# A minibinder for N-alpha-acetyltransferase 40

The target is N-alpha-acetyltransferase 40 from Cytophagales.

Target sequence: MKANGPMVDIKKLQINDLELVRQLIHLFQTEDEIAQPTYASKERLLELLSNPNFYMIAAFQNGILVGGLTAYILRMYKENIAKVLLYEIEVRQEWRRQGLGTLLINYLIECAQQERAKKILIPVTKTNQNALSFYKAIQGNFTADDSLVSITIT

Starting binder sequence: MKKFLEFLEELLKLYAEVKKKDPALFYVPEDFSEEELIKLYGITKEDFEEGKKLAREILKKYGVEDVDEKELKNLIQVYYKKIKNQ

This is the structural model for those sequences.
Amino acid sequence: MKANGPMVDIKKLQINDLELVRQLIHLFQTEDEIAQPTYASKERLLELLSNPNFYMIAAFQNGILVGGLTAYILRMYKENIAKVLLYEIEVRQEWRRQGLGTLLINYLIECAQQERAKKILIPVTKTNQNALSFYKAIQGNFTADDSLVSITIT
Amino acid sequence: MKKFLEFLEELLKLYAEVKKKDPALFYVPEDFSEEELIKLYGITKEDFEEGKKLAREILKKYGVEDVDEKELKNLIQVYYKKIKNQ
Repeated sequence: MKANGPMVDIKKLQINDLELVRQLIHLFQTEDEIAQPTYASKERLLELLSNPNFYMIAAFQNGILVGGLTAYILRMYKENIAKVLLYEIEVRQEWRRQGLGTLLINYLIECAQQERAKKILIPVTKTNQNALSFYKAIQGNFTADDSLVSITIT
Repeated sequence: MKKFLEFLEELLKLYAEVKKKDPALFYVPEDFSEEELIKLYGITKEDFEEGKKLAREILKKYGVEDVDEKELKNLIQVYYKKIKNQ
């Protein structure tokens, strides 16, 4: 047993957490090596945080923001169920391999259960072996032939 | 005592490393005032002020000088919660 194990807090960010929201948005971009992080307007961020179909979840270790995720609730039209799109998940490189990603996913699973969600959909690049290994370890099921196509709109 | 100082130094070193890359603030689940923290953890106002002074010195050692009073209050809350309430 390690003495004084880390204190981990996980929080769904709300409209009064705008400073933490901005910090997490910054974290996502710096972990993606974006040199000049950008932010949507305050009005857009408040709109997202007021939307019951948008989740921003942050993780803190001993008070320090170490990671988080964003997710969207997709309410389905063939049954009264939902699917959750996990849009972005990140843990600071210095805190990886300590189970923080699993804690974030477990928190999202609890939220999804409350939304009557049947699945969490996770876009991953097939060449990203670290992400694929992580999702496999937490019992993710890979769809064999599905792909995402993008169409640029000008 | 020695273990307490080691935790504080490690905490502030990690905080400083993050703050060099990103805006960073200590997060606290409950926003207690200084007076509330003093009462909650049974410390004197002098101990609280000495703790803030020590934290600034350690942060300066790791290259961080722009920490305000609210941030130091949050640090003290995180620190004492860790070492006193286990």

All structures here are computed, and each verdict on binding is a prediction drawn from a modeled interface rather than a measurement.

## The binder's loop and flanking helices

Trial 1 mutates the binder with Leu14→Met/Asp22→His. Taken alone, this variant may well bind far less tightly than the current lead, our starting design. Leu14, in the first helix, rests on target Trp95, while Asp22, in the following loop, hydrogen-bonds to target His26 and Thr30 and forms a salt bridge with target Arg92. Histidine is bulkier and lacks that negative charge, but the variant has no reliable docked model, so neither mutation can be singled out.

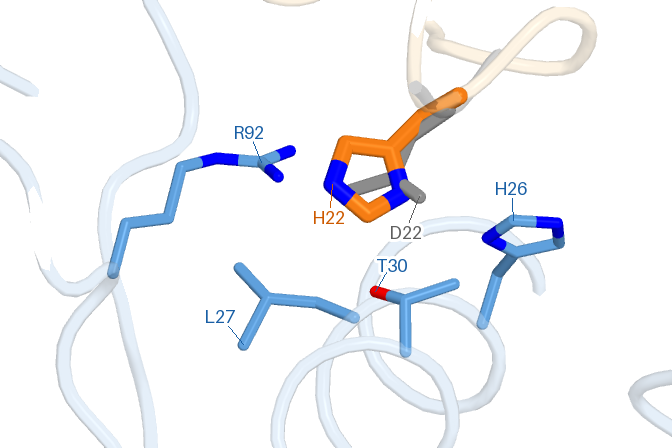
Asp22→His, laid onto the earlier pose near target His26, Leu27, Thr30 and Arg92, with the old side chain gray, the new one orange and target residues blue. The close-ups each come from a single predicted structure, whose polar contacts are dashed; the text counts only contacts that most of the models share.

In trial 2, the predicted affinity of Ala24→Asp/Lys81→Glu drops sharply. Ala24, in the loop, only grazes target Gln23, and Lys81, in the fourth helix, lies against target Met7. No convincing complex emerges. Both mutations add negative charge, and I suspect a glutamate at 81 sits poorly near target Asp9, though the pair cannot establish that.

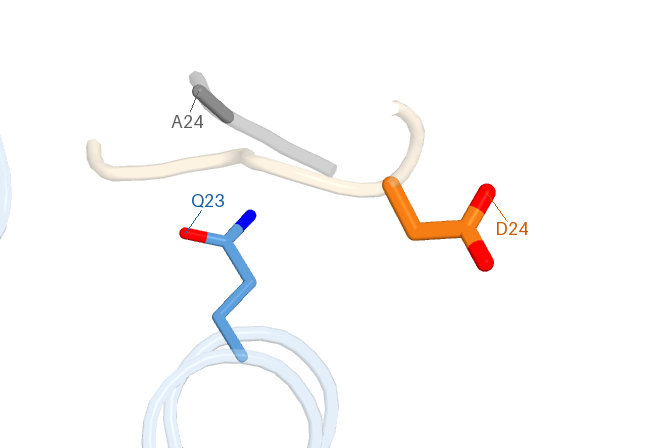
Ala24→Asp, laid onto the earlier pose beside target Gln23.

Trial 3 is Pro23→Val/Val78→Ser, and of the two designs, the current lead is by far the better predicted binder. Pro23 sits against target His26, and Val78, in the fourth helix, against target Asn62. Valine frees a backbone that proline constrained, and serine offers less nonpolar surface. Either could explain why the variant finds no dependable position on the target.

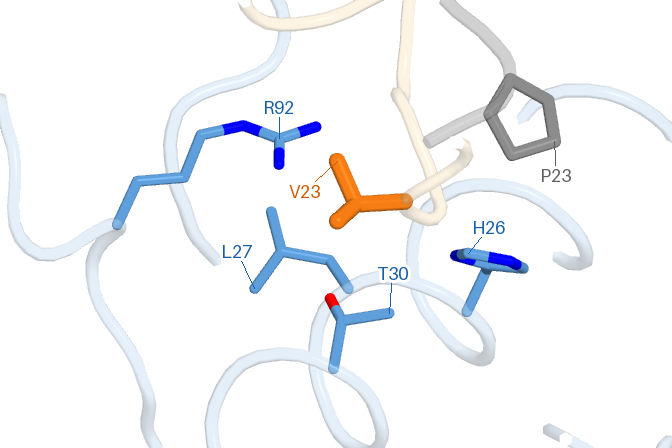
Pro23→Val, laid onto the earlier pose near target His26, Leu27, Thr30 and Arg92.

For trial 4, Ala24→Val/Phe26→Pro, the computed binding call is a gain. Phe26 lay across target Gly63 and Ile64, whereas proline merely brushes Gly63. Val24 only skims target Gln23 and Arg92, and binder Leu25 loses its contact with that glutamine. The contacts do not explain the gain. Proline and a branched valine both restrict the backbone, so they may hold the loop in a useful shape. The pair is carried forward as the current lead.

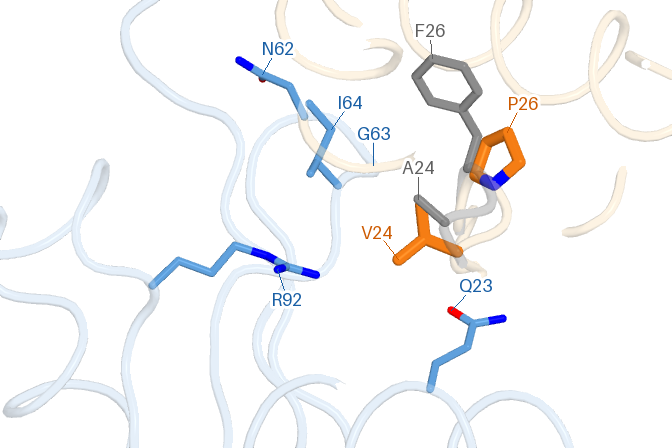
Phe26→Pro and Ala24→Val with target Gln23, Asn62, Gly63, Ile64 and Arg92.

In trial 5, the modeled affinity of Tyr15→Trp/Val78→Asp comes out far behind the current lead. Tyr15, in the first helix, leans on target Ile64, and Val78 on target Asn62. The larger indole might crowd the interface, or the aspartate might be costly to shield from water. Without a trustworthy pose, I cannot tell which.

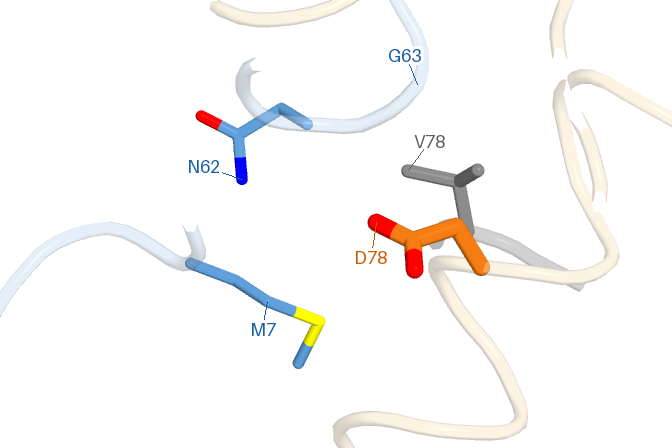
Val78→Asp near target Met7, Asn62 and Gly63.

## Around the target's strands and Asn62 turn

Trial 6 brings Tyr27→Phe/Lys81→Arg/Lys82→Glu, which I read as a non-event for predicted binding. Phe27 keeps the loop tyrosine's contacts with target Asp9, Lys11, Leu20, Phe60 and Gly63, including the main-chain hydrogen bond to Gly63, so the hydroxyl looks dispensable. Arg81 stays on target Met7 and adds a salt bridge to target Asp9, while Glu82 gives up the lysine's hydrogen bond to the backbone of target Gly5. Gains and losses may cancel, and nothing is carried forward.

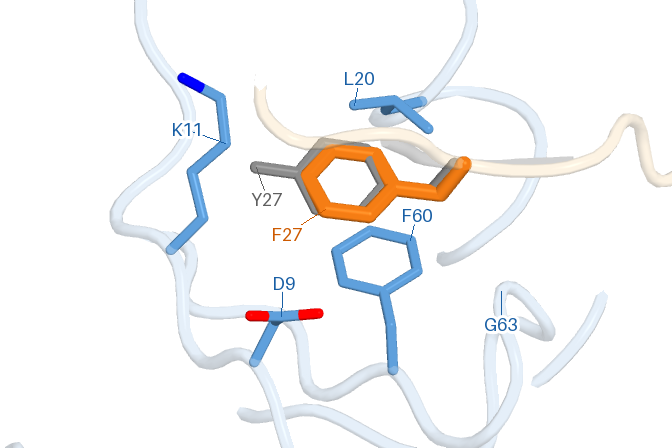
Tyr27→Phe among target Asp9, Lys11, Leu20, Phe60 and Gly63.

Trial 7 combines Val18→Leu/Pro26→Lys/Lys81→Phe, and the variant is expected to bind much less tightly than the current lead. Val18, in the first helix, nestles among target Ile64, Arg92 and Trp95, where leucine may be too long. Lys26 removes the loop's new proline, and Phe81 puts an uncharged ring where lysine met target Met7. The docking becomes uncertain, leaving all three under suspicion.

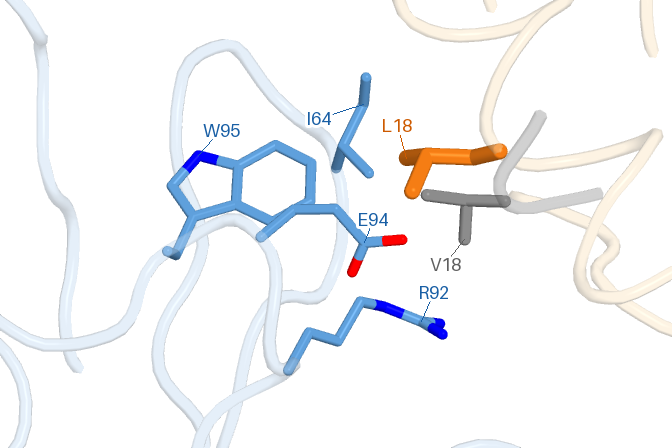
Val18→Leu near target Ile64, Arg92, Glu94 and Trp95.

With Phe7→Leu/Leu11→Thr in trial 8, computed affinity decreases. In the current lead, these first-helix residues face target Asn62, Leu11 firmly and Phe7 lightly, with the ring also brushing target Met1. Neither replacement keeps a lasting contact. The smaller side chains probably fall short of the target, and a new contact between binder Asp22 and target Arg92 does not compensate.

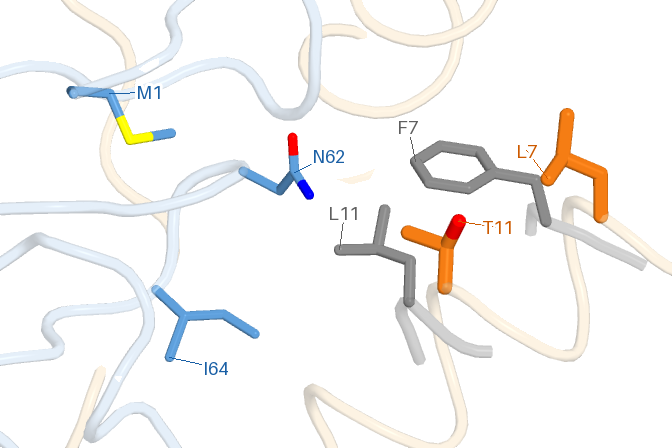
Leu11→Thr and Phe7→Leu with target Met1, Asn62 and Ile64.

## The loop from position 22 to position 27

Trial 9 sets Asp22→His/Lys82→Tyr against the current lead, and the lead is the better predicted binder. His22 still touches target His26 and Thr30 but loses the hydrogen bonds to them, and the salt bridge to target Arg92 becomes a hydrogen bond. Binder Val18 also loses contact with that arginine, perhaps because the imidazole crowds the site. Tyr82 trades the bond to target Gly5 for packing against target Met7 and Asn62, so it could share in the loss.

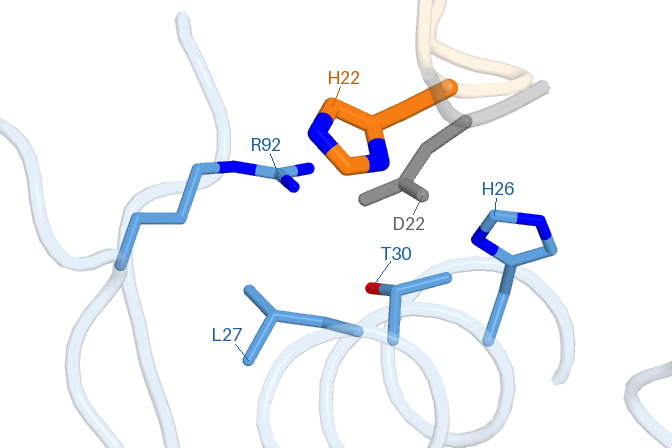
Asp22→His with target His26, Leu27, Thr30 and Arg92.

The call on trial 10, Pro23→Asn/Tyr27→Leu/Ile83→Phe, is a large loss in predicted binding. Ile83, in the fourth helix, has no regular partner on the target, but Pro23 meets target His26 and Tyr27 fills the site around target Leu20 and Phe60. No credible pose remains. Leucine lacks the flat ring that tyrosine and phenylalanine share, which is a plausible cause, although the loop also loses a proline.

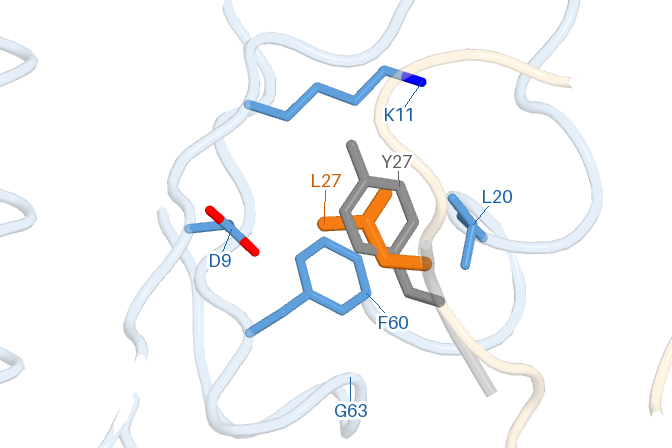
Tyr27→Leu among target Asp9, Lys11, Leu20, Phe60 and Gly63.

In trial 11, Lys3→Gln/Lys21→Ser/Pro23→Thr falls far behind the current lead in computed affinity. Lys3 makes no sustained target contact, but Lys21, at the end of the first helix, pairs with target Glu94, a salt bridge serine cannot form. Thr23 replaces the ring resting on target His26. The complex cannot be modeled with confidence, as with the other Pro23 replacements, though each came with other mutations.

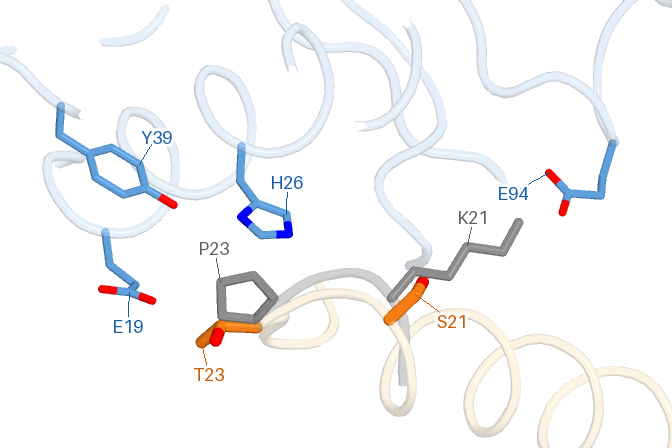
Lys21→Ser and Pro23→Thr with target Glu19, His26, Tyr39 and Glu94.

Trial 12 is Leu11→Ile/Asp22→Gln/Ile83→Tyr, and to my eye it is a loss for predicted binding. Ile11 only grazes target Asn62, where leucine packed, and Tyr83 remains off the interface. Gln22 replaces the aspartate's polar network with hydrogen bonds to target Arg92 and the backbone of target Gln23, while binder Pro23 comes off target His26. The longer side chain at 22 may displace the loop, but the looser fit at 11 could matter too.

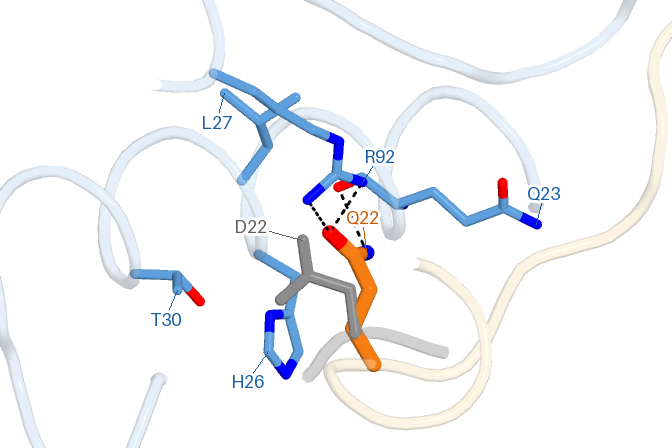
Asp22→Gln with target Gln23, His26, Leu27, Thr30 and Arg92.

The Tyr27→Gln/Val78→Leu/Asn85→Tyr variant of trial 13 may well bind far more weakly than the current lead. Glutamine puts a flexible polar group where the ring met target Leu20 and Phe60. Leu78 adds bulk against target Asn62, and Tyr85 enlarges a residue that only skimmed target Asn4. The placement is again unreliable, which fits a need for an aromatic at 27 without proving it.

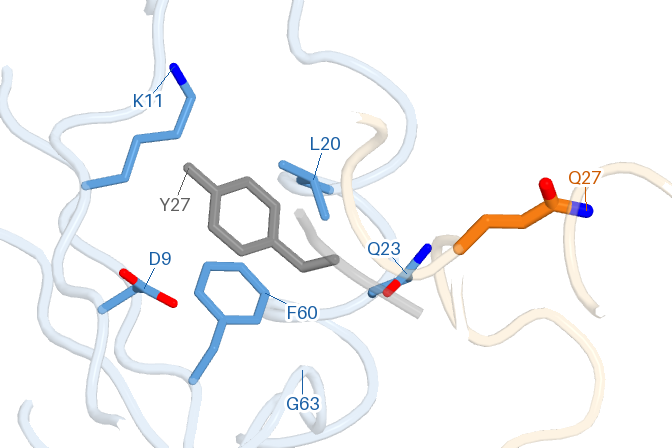
Tyr27→Gln, laid onto the earlier pose among target Asp9, Lys11, Leu20, Gln23, Phe60 and Gly63.

## The first and fourth helices

In trial 14, the predicted affinity of Leu12→Val/Leu14→Lys increases. Position 12 stays away from the target, and Lys14 lies on target Trp95 as leucine did, so the contacts offer no clear explanation. Lysine can lay its hydrocarbon stem along an indole while keeping its charge in water, which may suit this spot, but Val12 could also act through the binder's fold. Both enter the current lead.

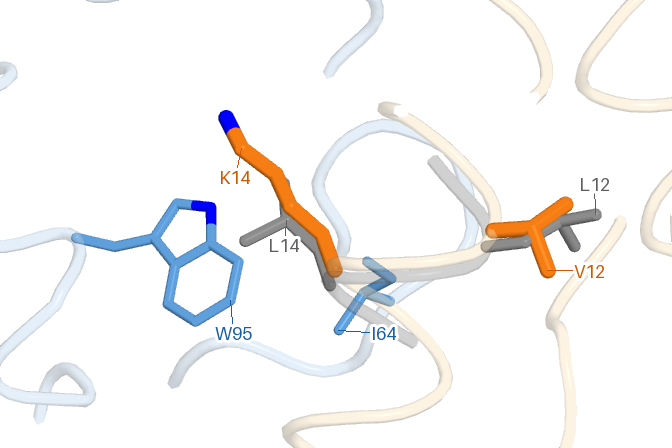
Leu14→Lys and Leu12→Val with target Ile64 and Trp95.

Trial 15 compares Lys3→Glu/Glu71→Asp with the current lead, and neither is clearly the better predicted binder. These positions, in the first and fourth helices, make no lasting target contact before or after, which probably explains why even a charge reversal passes unnoticed. The lead stays.

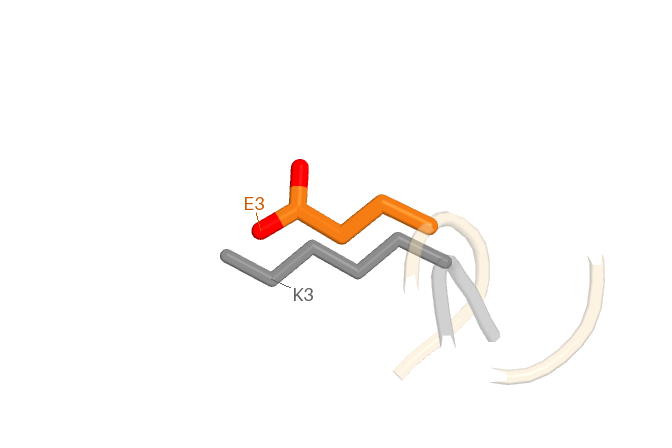
Lys3→Glu, with no target residue near enough to draw.

For Leu11→Asn/Leu54→Lys/Lys81→Arg in trial 16, the modeled binding call is a gain. Asn11 replaces leucine's packing with a hydrogen bond to the backbone of target Asn62, and binder Phe7 now settles against that residue. Arg81 keeps target Met7 and again forms a salt bridge with target Asp9. Lys54, in the third helix, stays off the interface, and binder Lys82 loses its bond to target Gly5. The new polar links are the likeliest benefit, though none of the mutations is isolated. All three join the current lead.

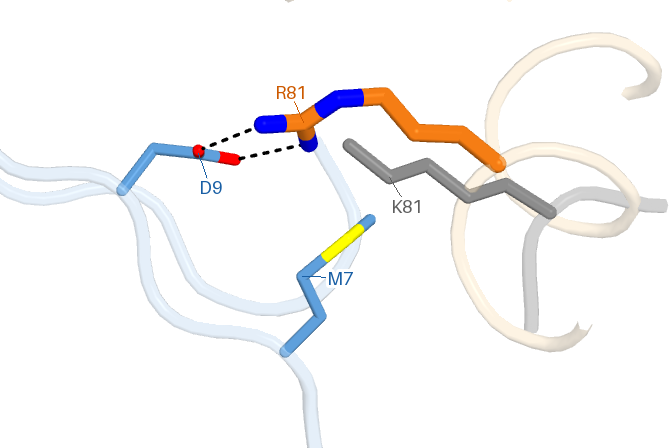
Lys81→Arg with target Met7 and Asp9.

## Position 22 and the binder's outer surface

In trial 17, the computed affinity of Lys3→Glu/Asp22→Ala/Glu71→Asp comes out about even with the current lead. Positions 3 and 71 remain out of contact. Ala22 gives up the hydrogen bonds to target His26 and Thr30 and the salt bridge to target Arg92, leaving only faint contact, while binder Asn85 picks up target Met7. The aspartate's bonds may do little more than repay the cost of removing its water. The lead is unchanged.

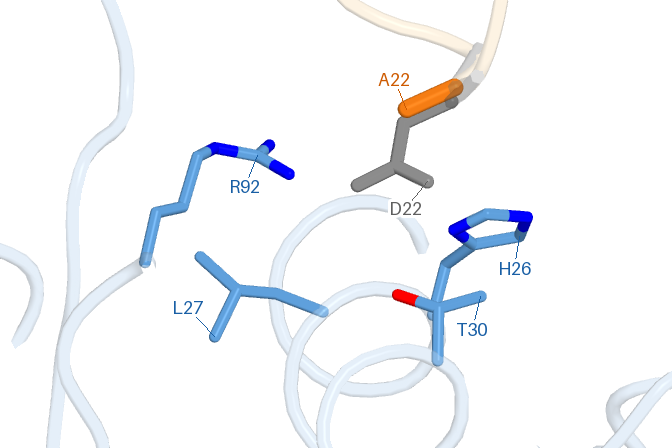
Asp22→Ala near target His26, Leu27, Thr30 and Arg92.

Trial 18 is Lys3→Glu/Asp22→Ala, and as I see it, predicted binding hardly moves. Ala22 again just brushes target His26 and Arg92, and binder Val18 loses contact with target Ile64. The tolerance therefore does not depend on Asp71 or the Asn85 contact. If position 22 contributed to the losses with histidine and glutamine, their bulk is a likelier reason than the missing charge. The lead stays.

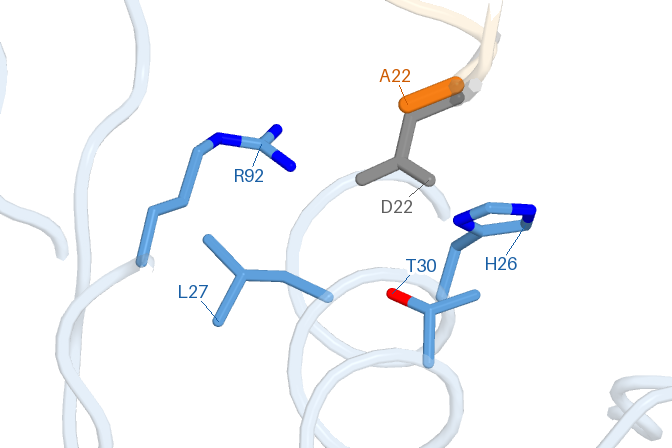
Asp22→Ala with target His26, Leu27, Thr30 and Arg92.

Trial 19 makes Lys3→Glu/Tyr41→Phe, and the variant is expected to bind about as tightly as the current lead. Neither position holds a target contact, and dropping the hydroxyl from Tyr41, in the second helix, apparently leaves the binding face undisturbed. Neither mutation is kept.

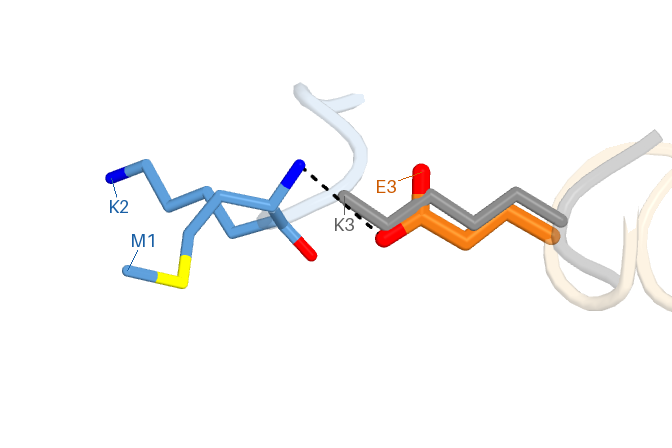
Lys3→Glu near target Met1 and Lys2.

## What the target asks of a binder

The best design is the one from trial 16, carrying Leu11→Asn/Leu12→Val/Leu14→Lys/Ala24→Val/Phe26→Pro/Leu54→Lys/Lys81→Arg. It is predicted to bind far better than the start, with a confidently modeled interface.

Final binder sequence: MKKFLEFLEENVKKYAEVKKKDPVLPYVPEDFSEEELIKLYGITKEDFEEGKKKAREILKKYGVEDVDEKELKNLIQVYYRKIKNQ

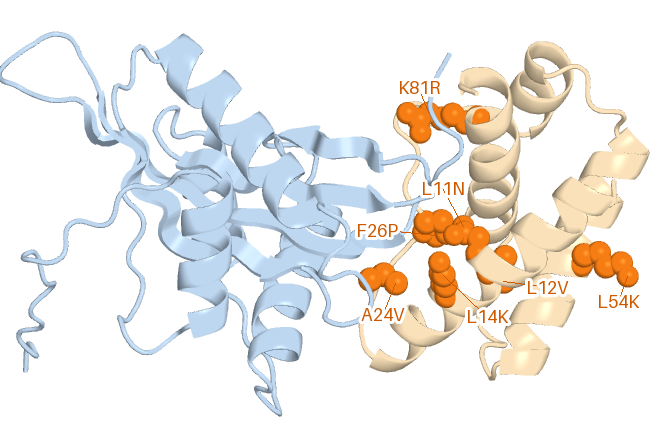
The final complex, with the target pale blue, the binder pale orange and the side chains that differ from the start as orange spheres.

In the binder's loop, the predictions favor an aromatic at 27, tyrosine or phenylalanine, beside target Leu20 and Phe60, with its backbone bonded to target Gly63. They favor keeping Pro23 against target His26, along with the Val24 and Pro26 pair. Position 22 seems to need a small residue: aspartate makes an attractive network with target His26, Thr30 and Arg92, yet alanine does about as well.

Along the binder's first helix, the favored arrangement has Phe7 and a hydrogen-bonding Asn11 at target Asn62, Tyr15 and a compact Val18 at target Ile64, Lys14 on target Trp95, and Lys21 opposite target Glu94. On the fourth helix, it has Val78 at target Asn62, a long basic Arg81 spanning target Met7 and Asp9, and Lys82 against target Pro6 and Met7. Binder positions 3, 41 and 71 appear tolerant of the mutations tried.

The predictions argue against bulk at 22, a nonaromatic residue at 27, replacing Pro23 or Val78, losing the positive charge at 81, and shrinking 7 and 11 together. Each warning rests on combined mutations, so it marks a likely risk rather than an isolated cause.